# Reading a nanobody interface, one variant at a time

The target is an Arm DNA-binding domain-containing protein from an unclassified Ruegeria, possibly just one domain of it: MPALNKLSSLQVKNASPGKYSDGGGLWLHKKDGDDGKWFLRVHVHGRRREMGLGALSAVSLKEAREEAEKWRPIARKGKDPIKEQERIRREAA

The starting binder is a 117-residue nanobody: EVQLVESGGGLVQPGGSLRLSCVGSGRAFGYGIYGWYRQAPGQEPEFLARILLLDSTFYADSVKGRFTISRDLAKSTVYLQMDYLKPEDTAVYYCNAADVNSPEQAWGQGTQVTVSS

Folding the sequences together gives this model.
Amino acid sequence: MPALNKLSSLQVKNASPGKYSDGGGLWLHKKDGDDGKWFLRVHVHGRRREMGLGALSAVSLKEAREEAEKWRPIARKGKDPIKEQERIRREAA
Amino acid sequence: EVQLVESGGGLVQPGGSLRLSCVGSGRAFGYGIYGWYRQAPGQEPEFLARILLLDSTFYADSVKGRFTISRDLAKSTVYLQMDYLKPEDTAVYYCNAADVNSPEQAWGQGTQVTVSS
């Protein structure tokens, strides 16, 4: 399992456009300016999947880490976290 | 088209409590990330609280221990319980919803909270 918590808040703020790993499948996709998004790479039944965790403007590094901590056990138990995310979103709608 | 409507603001005495509600309509609560912000006259907007899709909650230091964010998915509603209110809490309070997969966000029009003797 790769190391966790590789990024600092300063790195997130100052990063040039690109993709940056925080470890444990958590990634920042930084765009021009202050734009960006968090996503979590997970494995589901042997396949690598990516799920969105929110825009950098709406979700901080700390918040993304805590949300990722909740999704990782779901994926480790063999549940598809992308399907679970969609189910909760449809219930809220 | 996501619409958010805040309610529950008003005049309250110092030390009092209020509960703000934010009701989403249409596909409002399909976004997944919900928060509360406030802005007093002449001040920058201030983040207060956020609740994420798996119910993780986060608070600004200025309100931690006094404010509680929650949600009721069946009612498409997000709440902000505000206890031990102080005159410094006087502001317009805004509800926000943000999408987990895109940069899209929605804002309510705001509800006034005034804490005064």
């Amino acid at each position: 399992m790769p190391a966790l918590n590789k990024l600092s808040s300063l790195q997130v703020k100052n990063a040039s456009p690109g993709k940056y790993s925080d470890g444990g499948g958590l990634w920042l996709h930084k765009k021009d300016g202050d734009d960006g998004k968090w996503f979590l790479r997970v494995h589901v039944h042997g396949r690598r999947r990516e799920m969105g965790l929110g825009a950098l403007s709406a979700v901080s590094l700390k918040e993304a880490r805590e949300e990722a901590e909740k999704w990782r056990p779901i994926a480790r138990k063999g549940k598809d976290p992308i399907k679970e995310q969609e189910r909760i979103r449809r219930e809220a709608a | 088209e996501v619409q958010l409507v805040e309610s529950g603001g008003g005049l309250v005495q110092p030390g009092g409590s209020l509960r703000l509600s934010c009701v989403g309509s249409g596909r409002a609560f399909g976004y997944g990330i919900y928060g509360w912000y406030r802005q007093a006259p002449g001040q920058e907007p201030e983040f207060l609280a956020r609740i994420l899709l798996l119910d993780s909650t986060f608070y600004a230091d200025s309100v931690k221990g006094r404010f509680t964010i929650s949600r009721d998915l069946a009612k498409s509603t997000v709440y902000l319980q505000m206890d031990y209110l102080k005159p410094e809490d006087t502001a317009v309070y805004y509800c926000n919803a943000a999408d987990v997969n895109s940069p899209e966000q929605a804002w309510g029009q705001g509800t006034q909270v005034t804490v005064s003797s």

The site spans a helical stretch of the target from E63 to W71, another from Q85 to A92, and a strand and loop from G52 to V59. The binder's CDR2 lies against the first stretch, while CDR1 and CDR3 both reach the second and the neighborhood of the loop. Residues are numbered sequentially along each chain, with no antibody scheme.

All structures and binding changes here are a computational model's predictions, not observations. Each variant is built on and compared with the baseline, the best design so far.

## CDR3 and CDR1

What does P103Y do in CDR3? The binder's P103 only grazes target A55. The mutation is predicted to be beneficial and joins the baseline. Tyrosine lies against target K31, D35, G36, K37 and A55, so its ring probably covers surface that proline cannot reach.

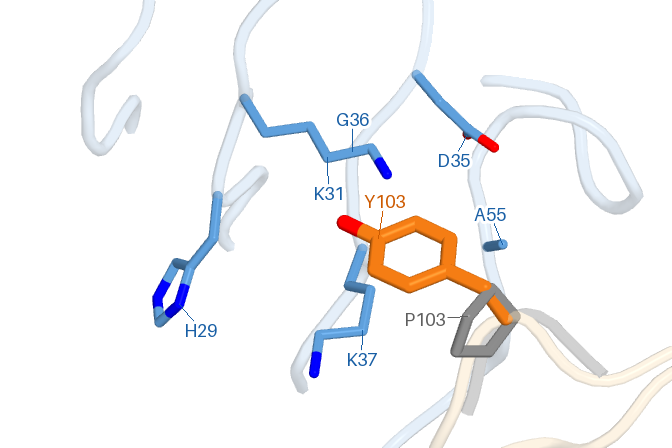
P103Y near target K31, D35, G36, K37 and A55, with the old side chain in gray, the new one in orange and target residues in blue. These views use one predicted model apiece and draw its polar contacts as dashes; only those that persist from model to model count as bonds in the text.

How does G30A fare in CDR1? G30 hydrogen bonds through its backbone to target R89. The change is predicted to be neutral, so glycine stays. Alanine makes the same bond, and its methyl group seems to add nothing.

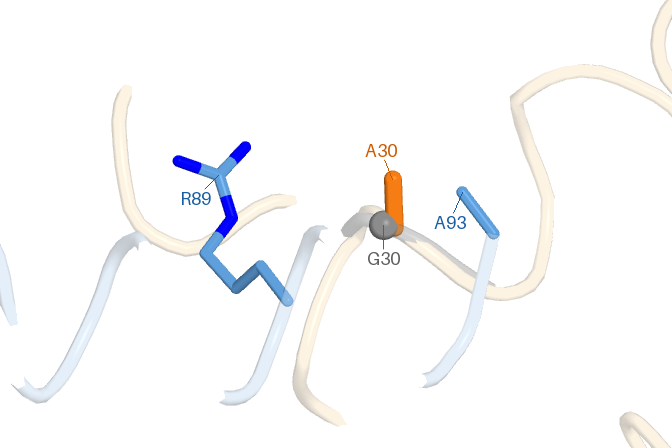
G30A beside target R89 and A93.

What about N101V in CDR3? N101 has only faint contact with target K37, G52, Q85, E86 and R89. This too is predicted to be neutral and is set aside. Valine packs against R89, while the binder's Y103 trades target K31 and D35 for G54 and a hydrogen bond to the W38 backbone. Binder S76 loses its bond to target A92, so gains and losses may cancel.

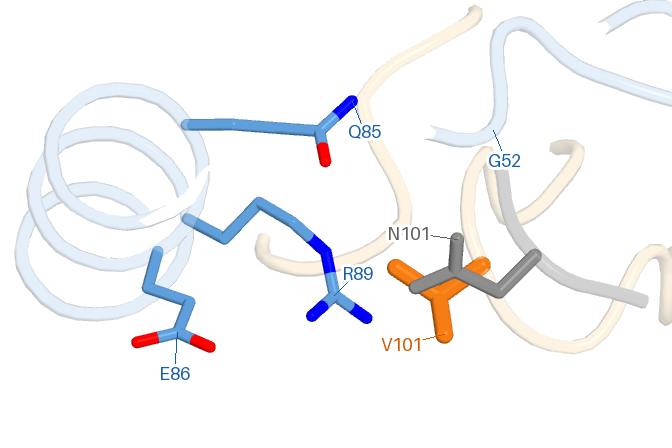
N101V with target G52, Q85, E86 and R89.

Does F29M change anything? F29, in CDR1, rests on target A92. The prediction is neutral, and the baseline stands. Methionine rests on the same alanine, apparently one nonpolar side chain serving as well as the other.

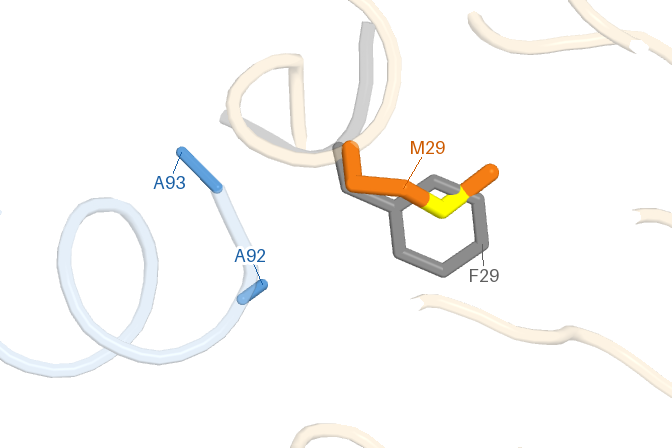
F29M next to target A92 and A93.

What happens with Y34L/V100Q/N101V? Y34 in CDR1 brushes target A92, and N101 is only loosely engaged. V100 packs against target L53 and R89 and forms a backbone-to-backbone hydrogen bond with G54. The combination is computed to be favorable, and all three mutations are carried forward.

Q100 keeps the L53 and G54 contacts and adds a hydrogen bond to target Q85. V101 sits on R89, and L34 has no lasting contact. Elsewhere, binder F29, L52 and L53 each give up a contact. The new hydrogen bond is a plausible contributor, but this variant cannot divide the credit.

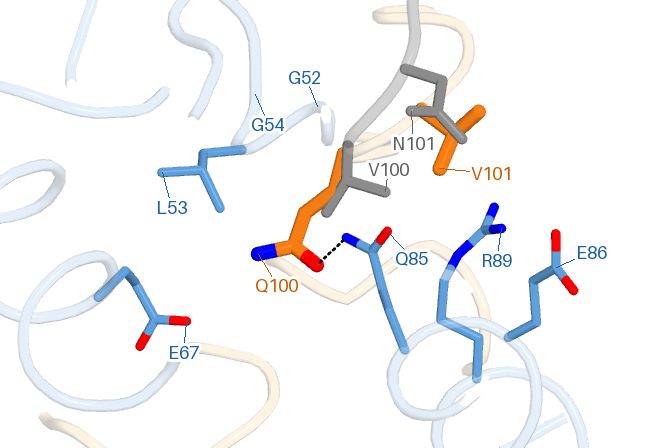
V100Q and N101V among target G52, L53, G54, E67, Q85 and R89.

And F29L? In this baseline, F29 only skims target A92 and A93. Leucine is predicted to be beneficial and enters the baseline. It scarcely meets A92 itself, so the contacts do not explain the gain.

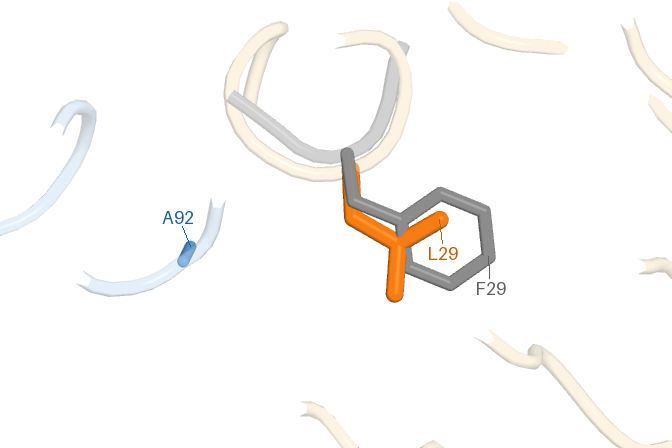
F29L near target A92.

How does L29H compare? It replaces that leucine, lightly touching target A92, with a polar ring. The mutation is computed to be strongly unfavorable, and leucine stays. Histidine finds no steady partner, and binder Y103 loses the bond it makes in the baseline to the target's W38 backbone. Position 29 may act through the shape of CDR1, though the contacts leave the cause open.

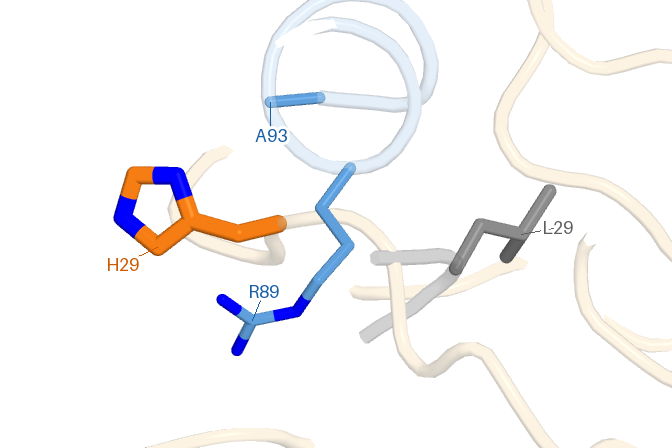
L29H near target R89 and A93, with the old binder laid onto the new pose.

## CDR2 and the helix from E63 to W71

What follows from F58I? The binder's F58 lies across target E63 and E66. The swap is predicted to be deleterious and is dropped. Isoleucine reaches only E63, suggesting that the broad ring better covers the nonpolar stems of these glutamates.

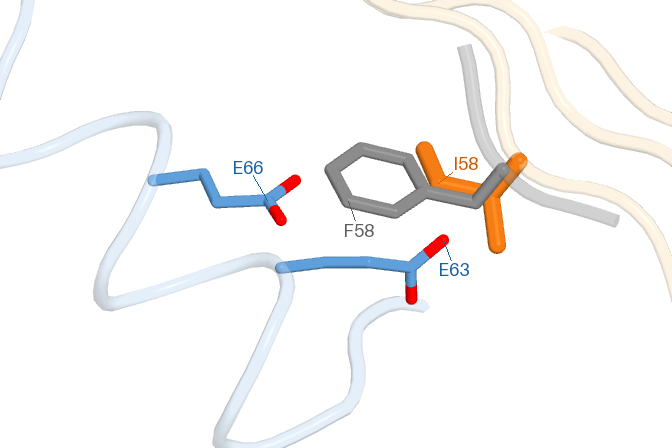
F58I against target E63 and E66.

What about S56L? S56 hydrogen bonds to target K70. Leucine is predicted to be neutral, so serine remains. The new side chain packs against target E67 and K70, perhaps making up for the loss of both serine's bond and binder L54's backbone bond to K70.

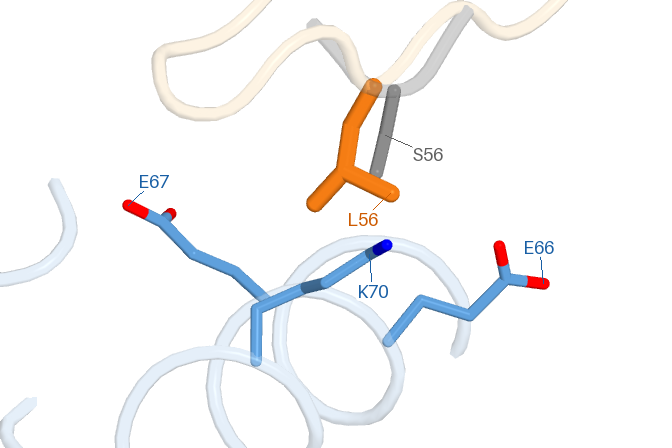
S56L with target E66, E67 and K70.

How does R50L/V101I/Y103W fare? R50 in CDR2 forms a salt bridge with target E63, hydrogen bonds to the A58 backbone and packs against both. In CDR3, V101 rests on target R89, while Y103 covers K37, G54 and A55 and bonds to W38. Together the mutations are computed to be strongly unfavorable, and none is kept.

The binder shifts on the target. L50 only grazes A58 and V59, I101 moves to I82, and W103 lies on K37 and G52. Losing the salt bridge is a reasonable suspect, but no mutation is tested alone.

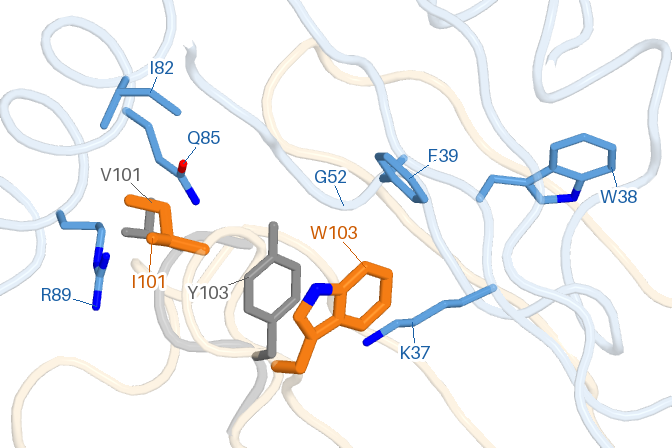
Y103W and V101I near target K37, W38, G52, I82 and R89, with the old binder laid onto the new pose.

## Between the strand and the helices

What does Q100L do? In the current baseline, Q100 hydrogen bonds to target E67 and Q85, besides packing on L53 and pairing with the G54 backbone. Leucine is predicted to be deleterious and is not adopted. It holds on to L53 and G54 and packs against Q85 and R89, but its side chain cannot hydrogen bond. Binder V101 and Y103 also lose contacts. Extra packing seems a poor substitute for the amide.

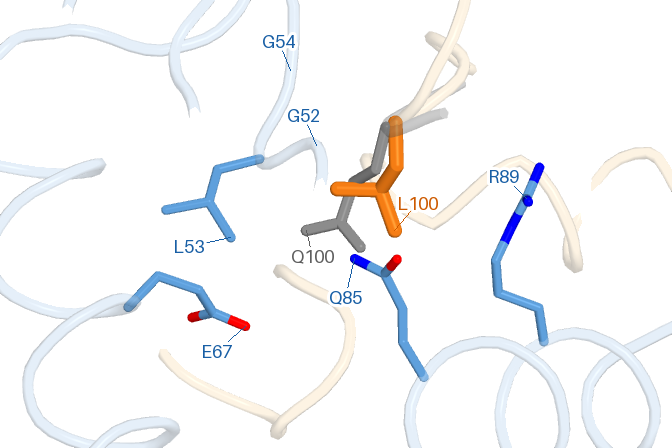
Q100L among target L53, G54, E67, Q85 and R89.

And Q100V, which puts the starting residue back in place of that glutamine? It is computed to be unfavorable, so Q100 stays. Valine packs on target L53 and R89 and keeps the G54 bond, but the links to E67 and Q85 vanish, as does binder Y103's bond to W38. This isolates glutamine as a contributor to the earlier triple mutant, probably because it bridges polar groups on both helical stretches.

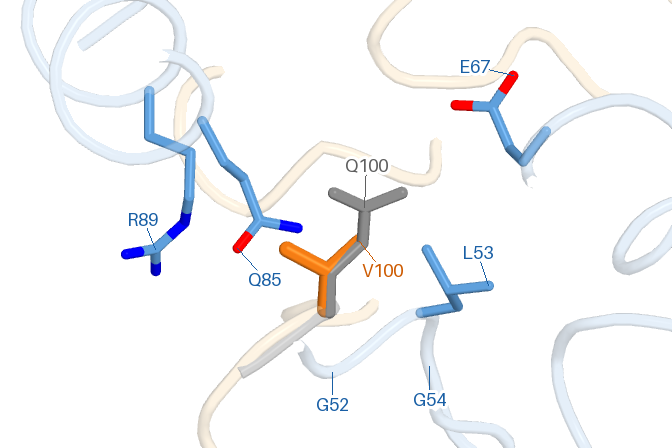
Q100V among target L53, G54, E67, Q85 and R89.

What is the effect of I33M in CDR1? I33 sits against target V59. Methionine is predicted to be strongly deleterious and is discarded. It still touches V59 and also reaches target G54, while binder Y103 loses its W38 bond. The longer chain may crowd the spot where CDR3 meets the strand, although the contacts hardly account for so large a penalty.

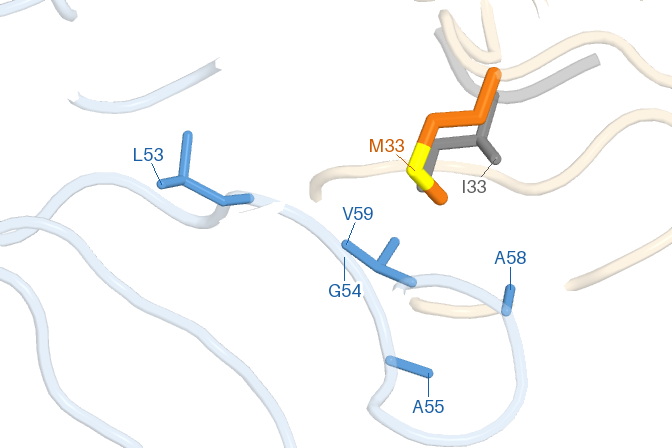
I33M with target L53, G54, A55, A58 and V59.

## Across the CDR loops

How does L54K play out in CDR2? The binder's L54 packs against target K70 and W71, and its backbone bonds to K70. The mutation is computed to be unfavorable, leaving leucine in place. Lysine makes the same contacts, so the cost may come from putting a positive charge beside K70 on a largely nonpolar patch.

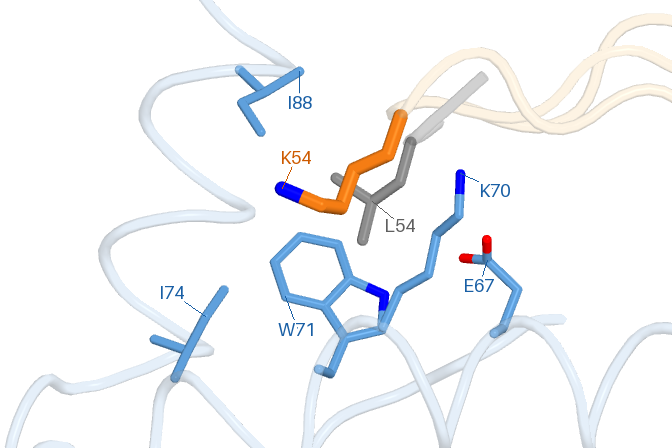
L54K near target E67, K70, W71, I74 and I88.

What about Y31K/R50P/D99Y, one mutation in each CDR? Y31 brushes target R89, R50 grips A58 and E63, and D99 forms a salt bridge with R89. The set is predicted to be strongly deleterious and is not kept. No reliable pose emerges, so its contacts are unknown. The mutations remove the charged partners of E63 and R89, and proline may distort the binder's backbone, but the blame cannot be assigned.

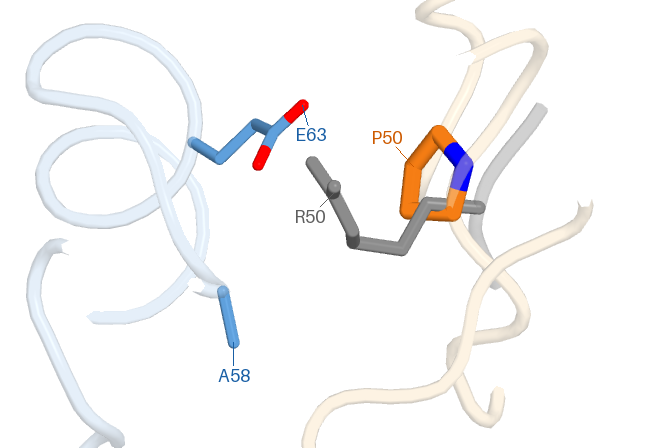
R50P near target A58 and E63, with the variant laid onto the earlier design's pose.

What does L52N bring to CDR2? L52 packs against target E67. Asparagine is computed to be strongly unfavorable, so leucine is retained. N52 does hydrogen bond to E67, but binder I33, L54 and Y103 lose their respective links to target V59, K70 and W38. Binder K64 also comes close to the like-charged target K62. Leucine's nonpolar bulk probably helps seat the loops in a way that a new hydrogen bond cannot.

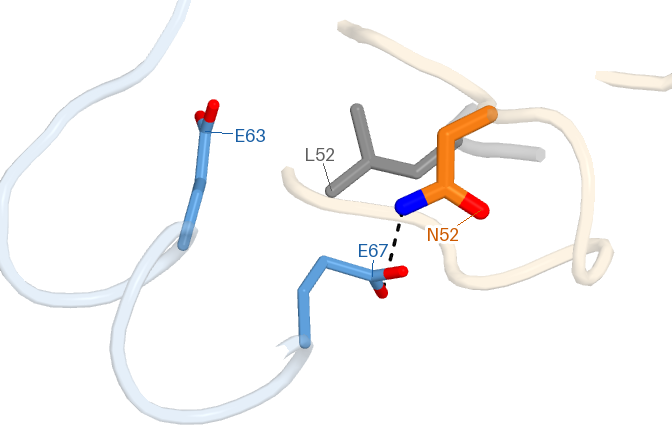
L52N beside target E63 and E67.

How does CDR3 respond to Q100V/V101N/Y103D? Q100 bridges target E67 and Q85, V101 rests on R89, and Y103 lies along K37, G54 and A55. The variant is predicted to be deleterious, and the baseline is unchanged. D103 gains a salt bridge with target K31 but gives up the ring's packing, N101 makes only faint contacts, and V100 lacks the bridging bonds. Since Q100V alone is computed to be unfavorable, aspartate's own effect is unclear.

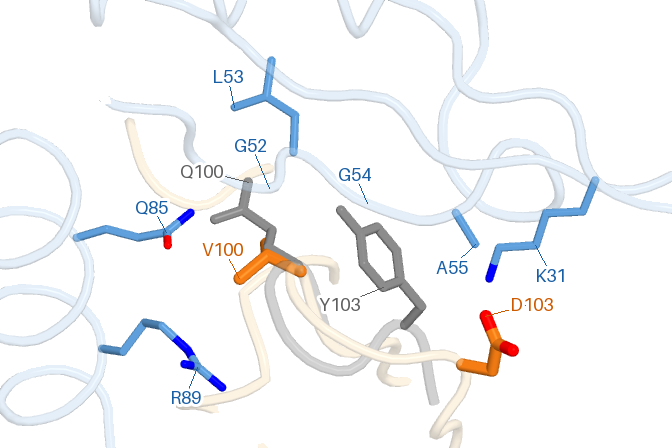
Q100V and Y103D with target K31, L53, G54, A55, Q85 and R89.

What happens with L29K in CDR1? L29 has just a light touch on target A92. Lysine is computed to be unfavorable and is passed over. It packs against target A93 and CDR2 gains contacts, but binder Q100 loses its bond to target Q85. Together with histidine, this suggests that position 29 prefers a nonpolar residue.

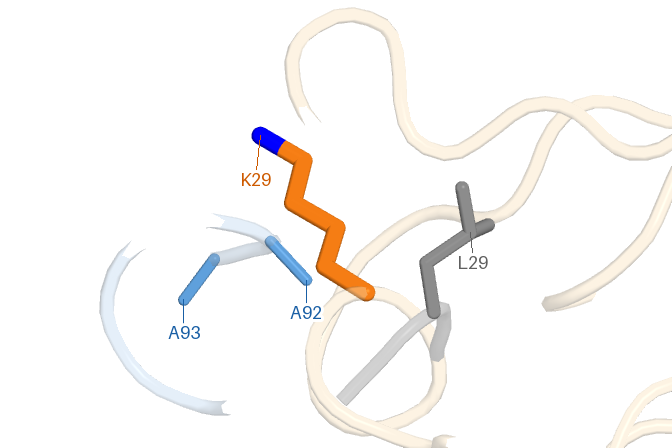
L29K near target A92 and A93, with the old binder laid onto the new pose.

What does Y103F show? Y103 packs on target K37, G54 and A55 and hydrogen bonds to the W38 backbone. Removing its hydroxyl is predicted to be neutral, and tyrosine stays. Phenylalanine loses the bond but keeps the packing and adds target F39. The ring thus seems to matter most, and losing the W38 bond is unlikely to explain the earlier penalties by itself.

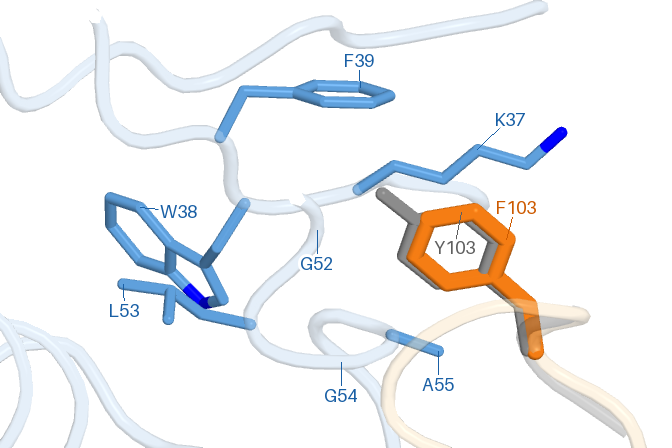
Y103F against target K37, W38, F39, G54 and A55.

## The whole interface

The best design carries F29L/Y34L/V100Q/N101V/P103Y. Its modelled interface is confident, and the mutations together are predicted to be strongly beneficial relative to the start.

Its sequence is: EVQLVESGGGLVQPGGSLRLSCVGSGRALGYGILGWYRQAPGQEPEFLARILLLDSTFYADSVKGRFTISRDLAKSTVYLQMDYLKPEDTAVYYCNAADQVSYEQAWGQGTQVTVSS

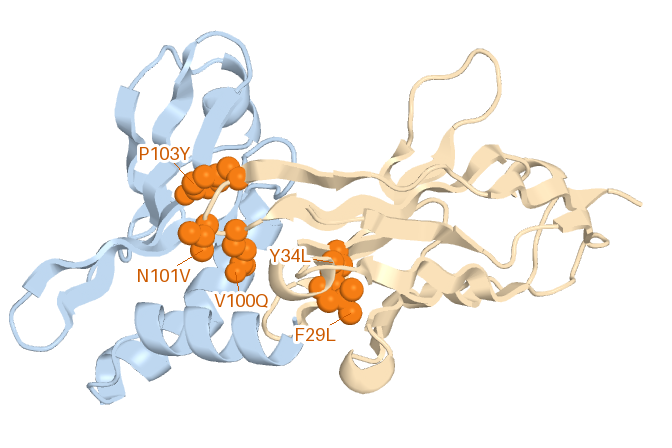
The final complex, with the target in pale blue, the binder in pale orange and the side chains that differ from the start as orange spheres.

In CDR3, the predictions favor glutamine at binder position 100, linking target E67 and Q85 while its backbone pairs with G54. They also favor tyrosine or phenylalanine at 103, over target K37, G54 and A55. Along the helix from E63 to W71, they favor leucines at binder positions 52 and 54 and an aromatic ring at 58. In CDR1, they favor isoleucine at 33, against target V59, and leucine at 29, despite its minimal contact.

The binder's R50 and D99 pair with target E63 and R89 and look worth keeping, though they are only ever changed alongside other residues. Positions 30, 56 and 101 tolerate alanine, leucine and valine, respectively. The predictions argue against polar or charged replacements at 29, 52 and 54, aliphatic residues at 100, methionine at 33 and isoleucine at 58, even when the new side chain picks up a contact.